# Fitting a helical minibinder to an eel immunoglobulin domain

A phenylalanine sits on a loop of our target, offering a binder a broad, nonpolar ring to pack against. The target is an immunoglobulin domain-containing protein from eels (Anguilliformes), and the sequence here may be just one of its domains.

Target sequence: MNTETILGSLAVTIFLLPGVLSDGWSVQHPAGPIYAVPGSAVIIPCLYGYPDPGQRYRVRSVMWCRNQAYCVTPRYVYHSEGIFPELAYQGRVEYLGDEANNCTLKINDLRVSDSGMYVFRFITDHPVEKLPGQAGVLLLVTGKTAGFLKSI

Starting minibinder, 89 residues: MASELLRELESAIQAFENANRYTFDDARFRALKKFSAFLESGEATEDEVNFFIDKFAAALERMGFSSEELEELRQGFQEMYERYRRRHQ

Predicted starting complex, target first:
Amino acid sequence: MNTETILGSLAVTIFLLPGVLSDGWSVQHPAGPIYAVPGSAVIIPCLYGYPDPGQRYRVRSVMWCRNQAYCVTPRYVYHSEGIFPELAYQGRVEYLGDEANNCTLKINDLRVSDSGMYVFRFITDHPVEKLPGQAGVLLLVTGKTAGFLKSI
Amino acid sequence: MASELLRELESAIQAFENANRYTFDDARFRALKKFSAFLESGEATEDEVNFFIDKFAAALERMGFSSEELEELRQGFQEMYERYRRRHQ
Repeated sequence: MNTETILGSLAVTIFLLPGVLSDGWSVQHPAGPIYAVPGSAVIIPCLYGYPDPGQRYRVRSVMWCRNQAYCVTPRYVYHSEGIFPELAYQGRVEYLGDEANNCTLKINDLRVSDSGMYVFRFITDHPVEKLPGQAGVLLLVTGKTAGFLKSI
Repeated sequence: MASELLRELESAIQAFENANRYTFDDARFRALKKFSAFLESGEATEDEVNFFIDKFAAALERMGFSSEELEELRQGFQEMYERYRRRHQ
């Protein structure tokens, strides 16, 4: 998403309009890749927020997906409502966050197939939703040990 | 004619189709919740599932999702339907 997109399309850029993209609407996680080996666990630190200084609104749903910028495909690593769970993660995922500002996720017993871009989304009862698609955090699970990791 | 769950799903998808840029995410997830309940019921037919997928994808297309993103979404819905169908065999 870029400045030209913001200026050229209200429907696509609703999440990127200057007045709509306030400091309060955010998802924050590590910018760089997280490296891990199969069989280990990973914690993806994550914080989120939206404009609610009076604690007037509530978070309705939180979700983590893999390789989806908007978490729109019904295939979730974690969903607070328990809908459409990706089967490969059954029993291996712990949501360590809350429904306020912590979105930290833990994945146990990592597999090479868990590699990918992990994206967090949340839905509130706030009358105006401003969270754009997210780049996410890259998780790289590799069967190689020190030699391969040194070349990354 | 239609089951209660199907009527609730149709209502939720209609609300999603009519959502504006301010209500889009909430309406989308409400529609997904109703769809999940419909699939869990074991009452969903393939034609009803495809109808929902087409309506859901059309709404996302209007919001600017690419054809590539929409194809991935359709595949995701089909995978979830197949999983639910096998559980209700």

Every structure and binding outcome here is a computer prediction, with nothing measured at the bench. Each round applies substitutions to the parent sequence, meaning the best design so far.

That phenylalanine is the target's Phe84, which the binder approaches with helices 2 and 4. The site also includes a loop running from Tyr70 through Arg75 and a strand surface carrying Arg60, Arg121 and Ile123.

## Around the target's Phe84

Round 1 pairs S36A with G76A, and the result is predicted to be a looser binder than the parent sequence. The binder's Ser36, in helix 2, packs against the target's Ile83 and Phe84, while its Gly76, in helix 4, only grazes target residues Thr73, Pro74 and Arg75. The variant cannot be placed reliably on the target, and this round alone cannot say which alanine is responsible. Both are dropped.

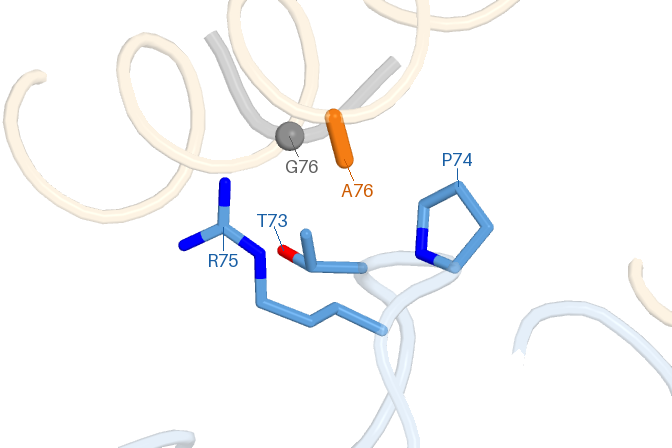
G76A beside the target's Thr73, Pro74 and Arg75, with the old side chain in gray, the new one in orange and target residues in blue. Only one of the repeated predictions is pictured each time, with dashes for its possible hydrogen bonds; the description keeps to bonds found in a majority of the models.

In round 2, Y84K is predicted to be neutral for binding. The binder's Tyr84, in helix 4, just brushes the target's Phe84, and lysine makes no consistent contact. The binder shifts, gaining packing against the target's Ile83 and Pro74 but losing other contacts, including a salt bridge to the target's Glu81. The tyrosine seems to contribute little, though it stays.

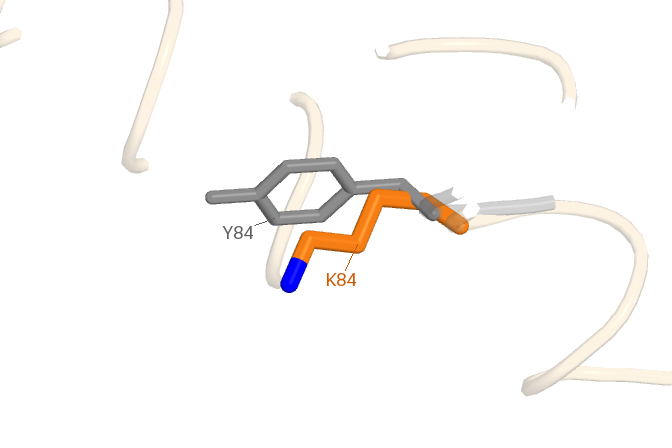
Y84K, with the old binder overlaid on the new pose and no target residue close enough to draw.

Round 3 tries S36A alone, a predicted loss for binding. Again no trustworthy pose emerges, so this substitution could be enough to explain round 1. Alanine lacks only serine's hydroxyl, which may help the fit against the target's Ile83 and Phe84, but the contacts don't show how. Ser36 remains in the binder.

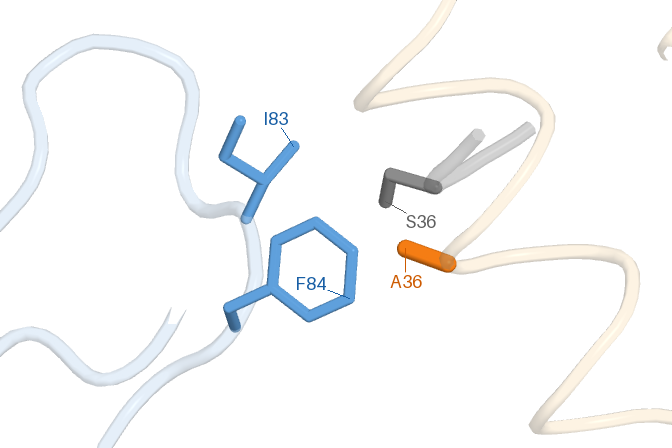
S36A next to the target's Ile83 and Phe84.

Round 4 combines F35L and L73M, and predicted affinity rises far above that of the parent sequence. In binder helix 2, Leu35 packs on the target's Phe84 just as the larger Phe35 does. In helix 4, Leu73 leans on the target's Val72, whereas Met73 makes a backbone hydrogen bond to the target's Thr73. A trimmer leucine and a flexible methionine may let the helices settle more comfortably, but their contributions can't be separated. Both carry forward.

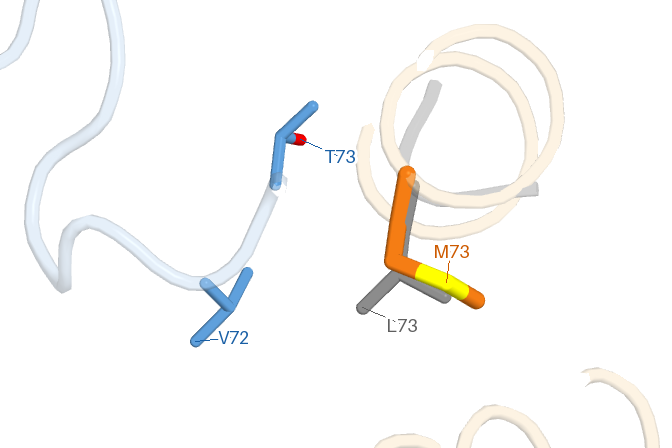
L73M with the target's Val72 and Thr73.

In round 5, the M80F variant is predicted to bind more tightly than the parent sequence. Both side chains reach from binder helix 4 to the target's Phe84, but a rigid aromatic ring plausibly covers it better. The binder's Phe77 now packs on that target ring too, while its Met73 loses the hydrogen bond. Phe80 is kept.

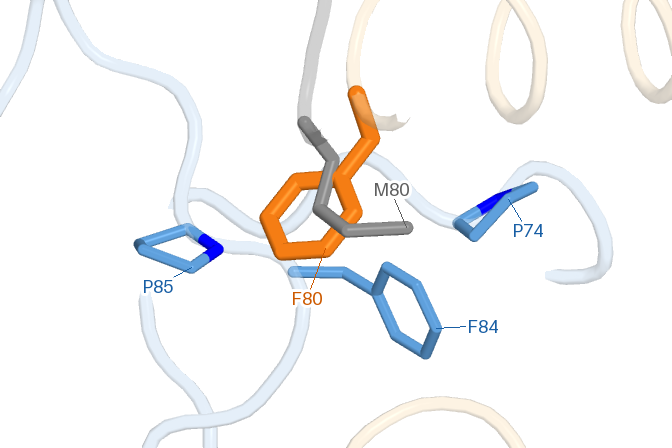
M80F alongside the target's Pro74, Phe84 and Pro85.

## The target's Tyr70 and Val72

In round 6, F65Y is predicted to be severely detrimental to binding. Phe65, in the binder loop before helix 4, rests on the target's Tyr70 and Val72. With tyrosine there, no convincing complex forms. The added hydroxyl may crowd this nonpolar contact or be buried without a hydrogen-bonding partner. Phe65 stays.

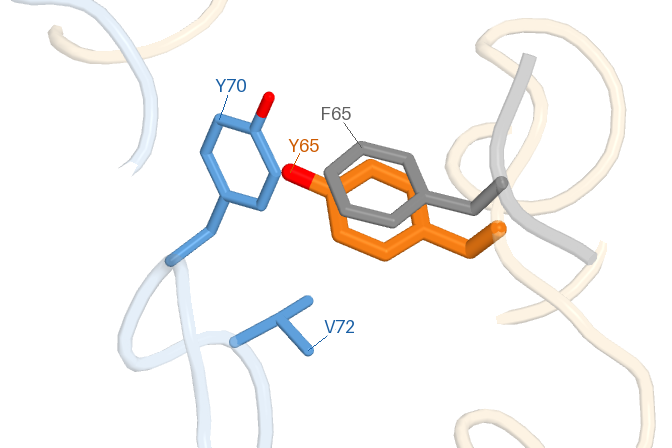
F65Y at the target's Tyr70 and Val72.

## The strand surface and the neighboring loop

Round 7 brings D26L, a predicted gain for binding. Asp26, in binder helix 2, forms a salt bridge with the target's Arg60 but also lies near the target's negatively charged Glu129. Leucine gives up both interactions and packs on the target's Ile123. Shedding repulsion and covering a hydrophobic side chain apparently outweigh the ion pair. Elsewhere, the binder's Met73 regains its hydrogen bond and its Arg28 loses one to the backbone of the target's Tyr70. Leu26 joins the parent sequence.

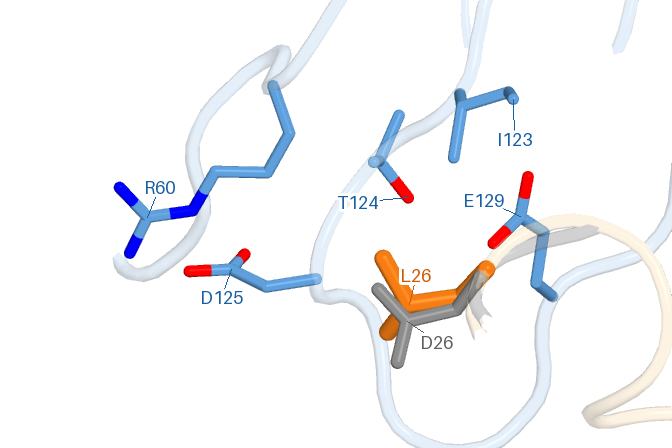
D26L among the target's Arg60, Ile123, Thr124, Asp125 and Glu129.

In round 8, the F77I variant's predicted affinity stays level with that of the parent sequence. Phe77, in binder helix 4, spans the target's Pro74 and Phe84, while isoleucine reaches only Pro74. New packing by the binder's Leu26 on target Arg60, and its Leu32 on target Pro74, may compensate. The substitution is not adopted.

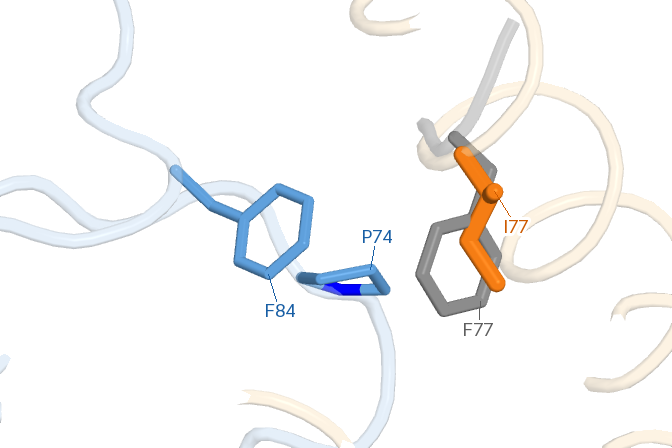
F77I near the target's Pro74 and Phe84.

Round 9 makes G76E and R83V together, and the pair is expected to loosen binding. The binder's Glu76 packs along the target's Thr73, Pro74 and Arg75 and forms a salt bridge with that arginine. Farther along helix 4, Val83 loses Arg83's hydrogen bond to the backbone of the target's Pro85 and most of its contact with the target's Leu87.

The binder also gains some packing elsewhere, but its Leu60 leaves the target's Val72, and its Arg28 and Met73 lose hydrogen bonds. The new salt bridge may come at the expense of the surrounding fit, though either substitution could be responsible. Neither is kept.

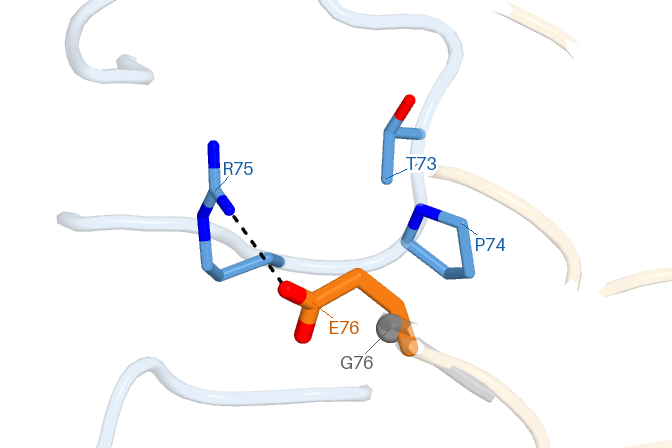
G76E against the target's Thr73, Pro74 and Arg75.

In round 10, D25N and R28K in binder helix 2 are predicted to be strongly detrimental. Asp25 forms a salt bridge with the target's Arg121. Neutral asparagine loses it, although it turns a repulsion with the target's Glu129 into a hydrogen bond. Lys28 still packs on the target's Val72 but lacks Arg28's hydrogen bond to the backbone of the target's Cys71. These look like conservative swaps, yet each removes a specific polar contact, and either or both could explain the drop. The parent sequence stands.

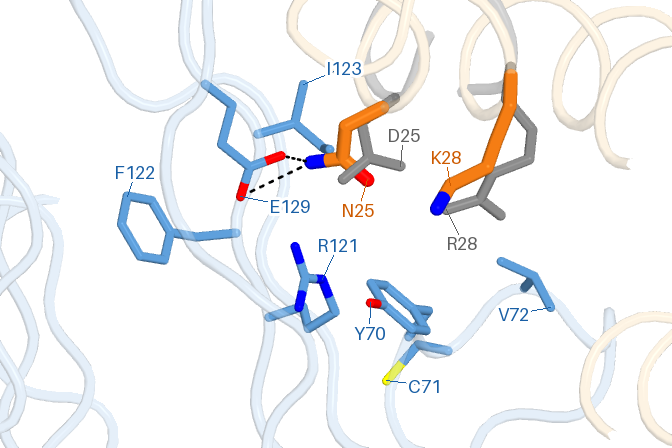
D25N and R28K with the target's Tyr70, Cys71, Val72, Arg121, Phe122, Ile123 and Glu129.

## Helix 4 along the target's loops

Round 11 pairs G76A with F77L, a predicted gain for binding. The binder's Ala76 packs on the target's Pro74 and Arg75, which glycine only skims, and alanine generally favors helices. Its Leu77 keeps both Pro74 and Phe84 of the target in reach, unlike the earlier isoleucine.

The binder's Leu32 and Met73 also settle onto the target's Pro74, and its Leu26 onto target Arg60, while its Met73 and Arg83 lose their hydrogen bonds. Closer packing around the proline is a plausible explanation, with the credit belonging to the pair. Both carry forward.

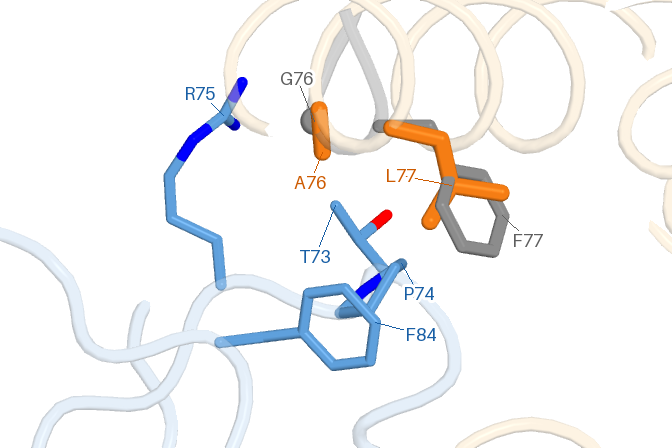
G76A and F77L beside the target's Thr73, Pro74, Arg75 and Phe84.

Round 12, E69N, is indistinguishable from the parent sequence in predicted binding. At this spot in binder helix 4, glutamate and asparagine alike only brush the target's Thr73, so the charge seems to matter little. Glu69 stays.

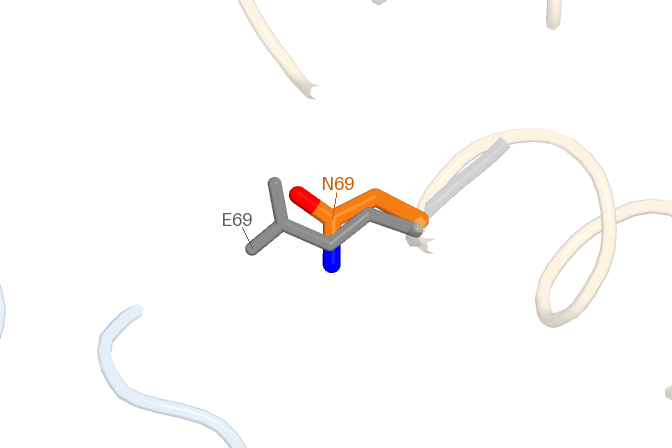
E69N, with no target residue near enough to be drawn.

In round 13, E72D is predicted to be neutral for binding. The binder's Glu72 lightly touches the target's Thr73 and Arg75. The shorter aspartate packs on and hydrogen-bonds to the threonine and forms a salt bridge with the arginine. Such contacts may only repay the cost of displacing water, and the substitution is left out.

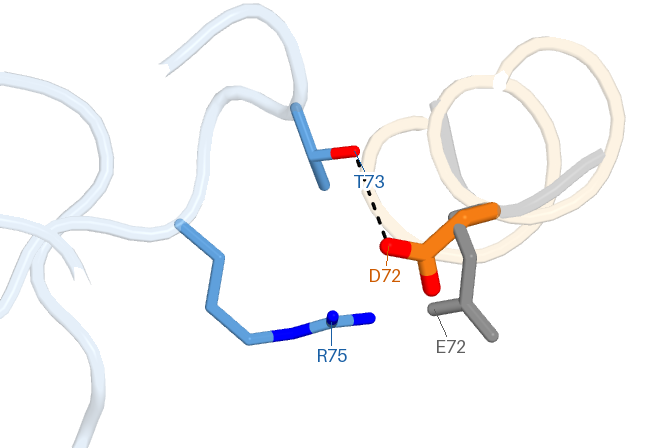
E72D facing the target's Thr73 and Arg75.

Round 14 tries R83I, which comes out binding-neutral in the model. The binder's Arg83 packs on the target's Leu87, which isoleucine scarcely reaches, while the binder's Lys33 regains packing on the target's Glu81. Arginine appears dispensable in this parent sequence, but isoleucine offers no advantage and is not kept.

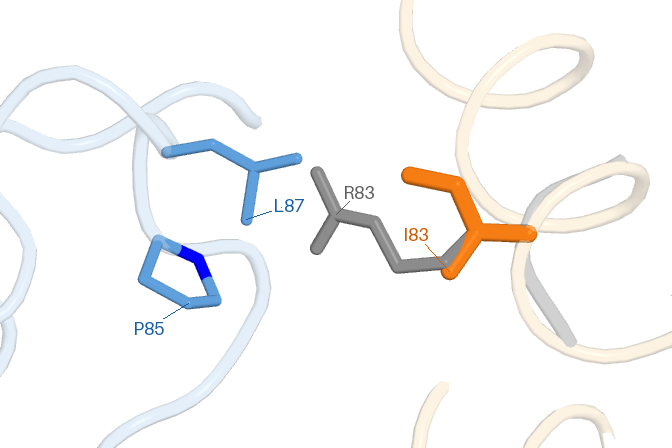
R83I by the target's Pro85 and Leu87.

In round 15, the E69Q variant's computed affinity roughly matches that of the parent sequence. Glutamine keeps glutamate's length without its charge and makes the same glancing contact with the target's Thr73. As with asparagine, the position looks peripheral, and Glu69 is retained.

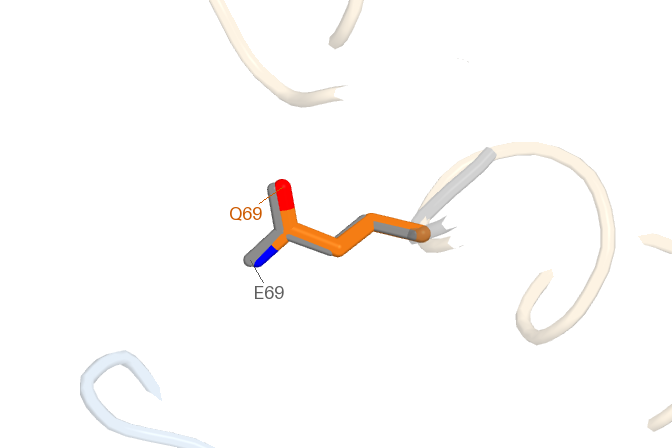
E69Q, with no target residue within drawing distance.

## What this target wants

The best design comes from round 11 and carries D26L, F35L, L73M, G76A, F77L and M80F. It is predicted to bind far better than the starting design, with a confidently modelled interface.

Final sequence: MASELLRELESAIQAFENANRYTFDLARFRALKKLSAFLESGEATEDEVNFFIDKFAAALERMGFSSEELEEMRQALQEFYERYRRRHQ

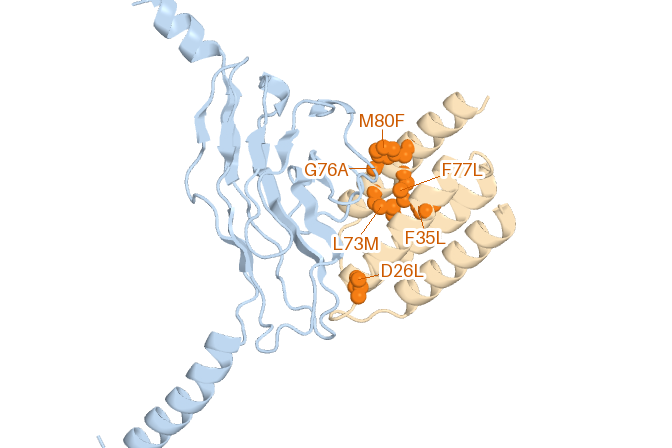
The final complex, with the target in pale blue, the binder in pale orange and side chains that differ from the start as orange spheres.

The predictions favor close nonpolar packing around the target's Phe84 and Pro74. The binder's Leu32 and Leu77 touch both, its Leu39 and aromatic Phe80 cover Phe84, and its Met73 and small Ala76 meet Pro74. Leu35 arrives with Met73 but has no direct target contact in the final model. The binder's Phe65 and Leu60 cover the target's Val72, and leucine is favored over aspartate at binder position 26, against the target's Ile123.

The predictions also favor keeping a few polar binder residues: Ser36 beside the target's Ile83 and Phe84, and the pair of Asp25 and Arg28, which engage the target's Arg121 and Cys71 backbone.

They argue against tyrosine at binder position 65, alanine at 36, and the combinations D25N with R28K and G76E with R83V. Binder positions 69, 72, 83 and 84 tolerate the single substitutions tried, and neither added salt bridge to the target's Arg75 comes with better predicted binding.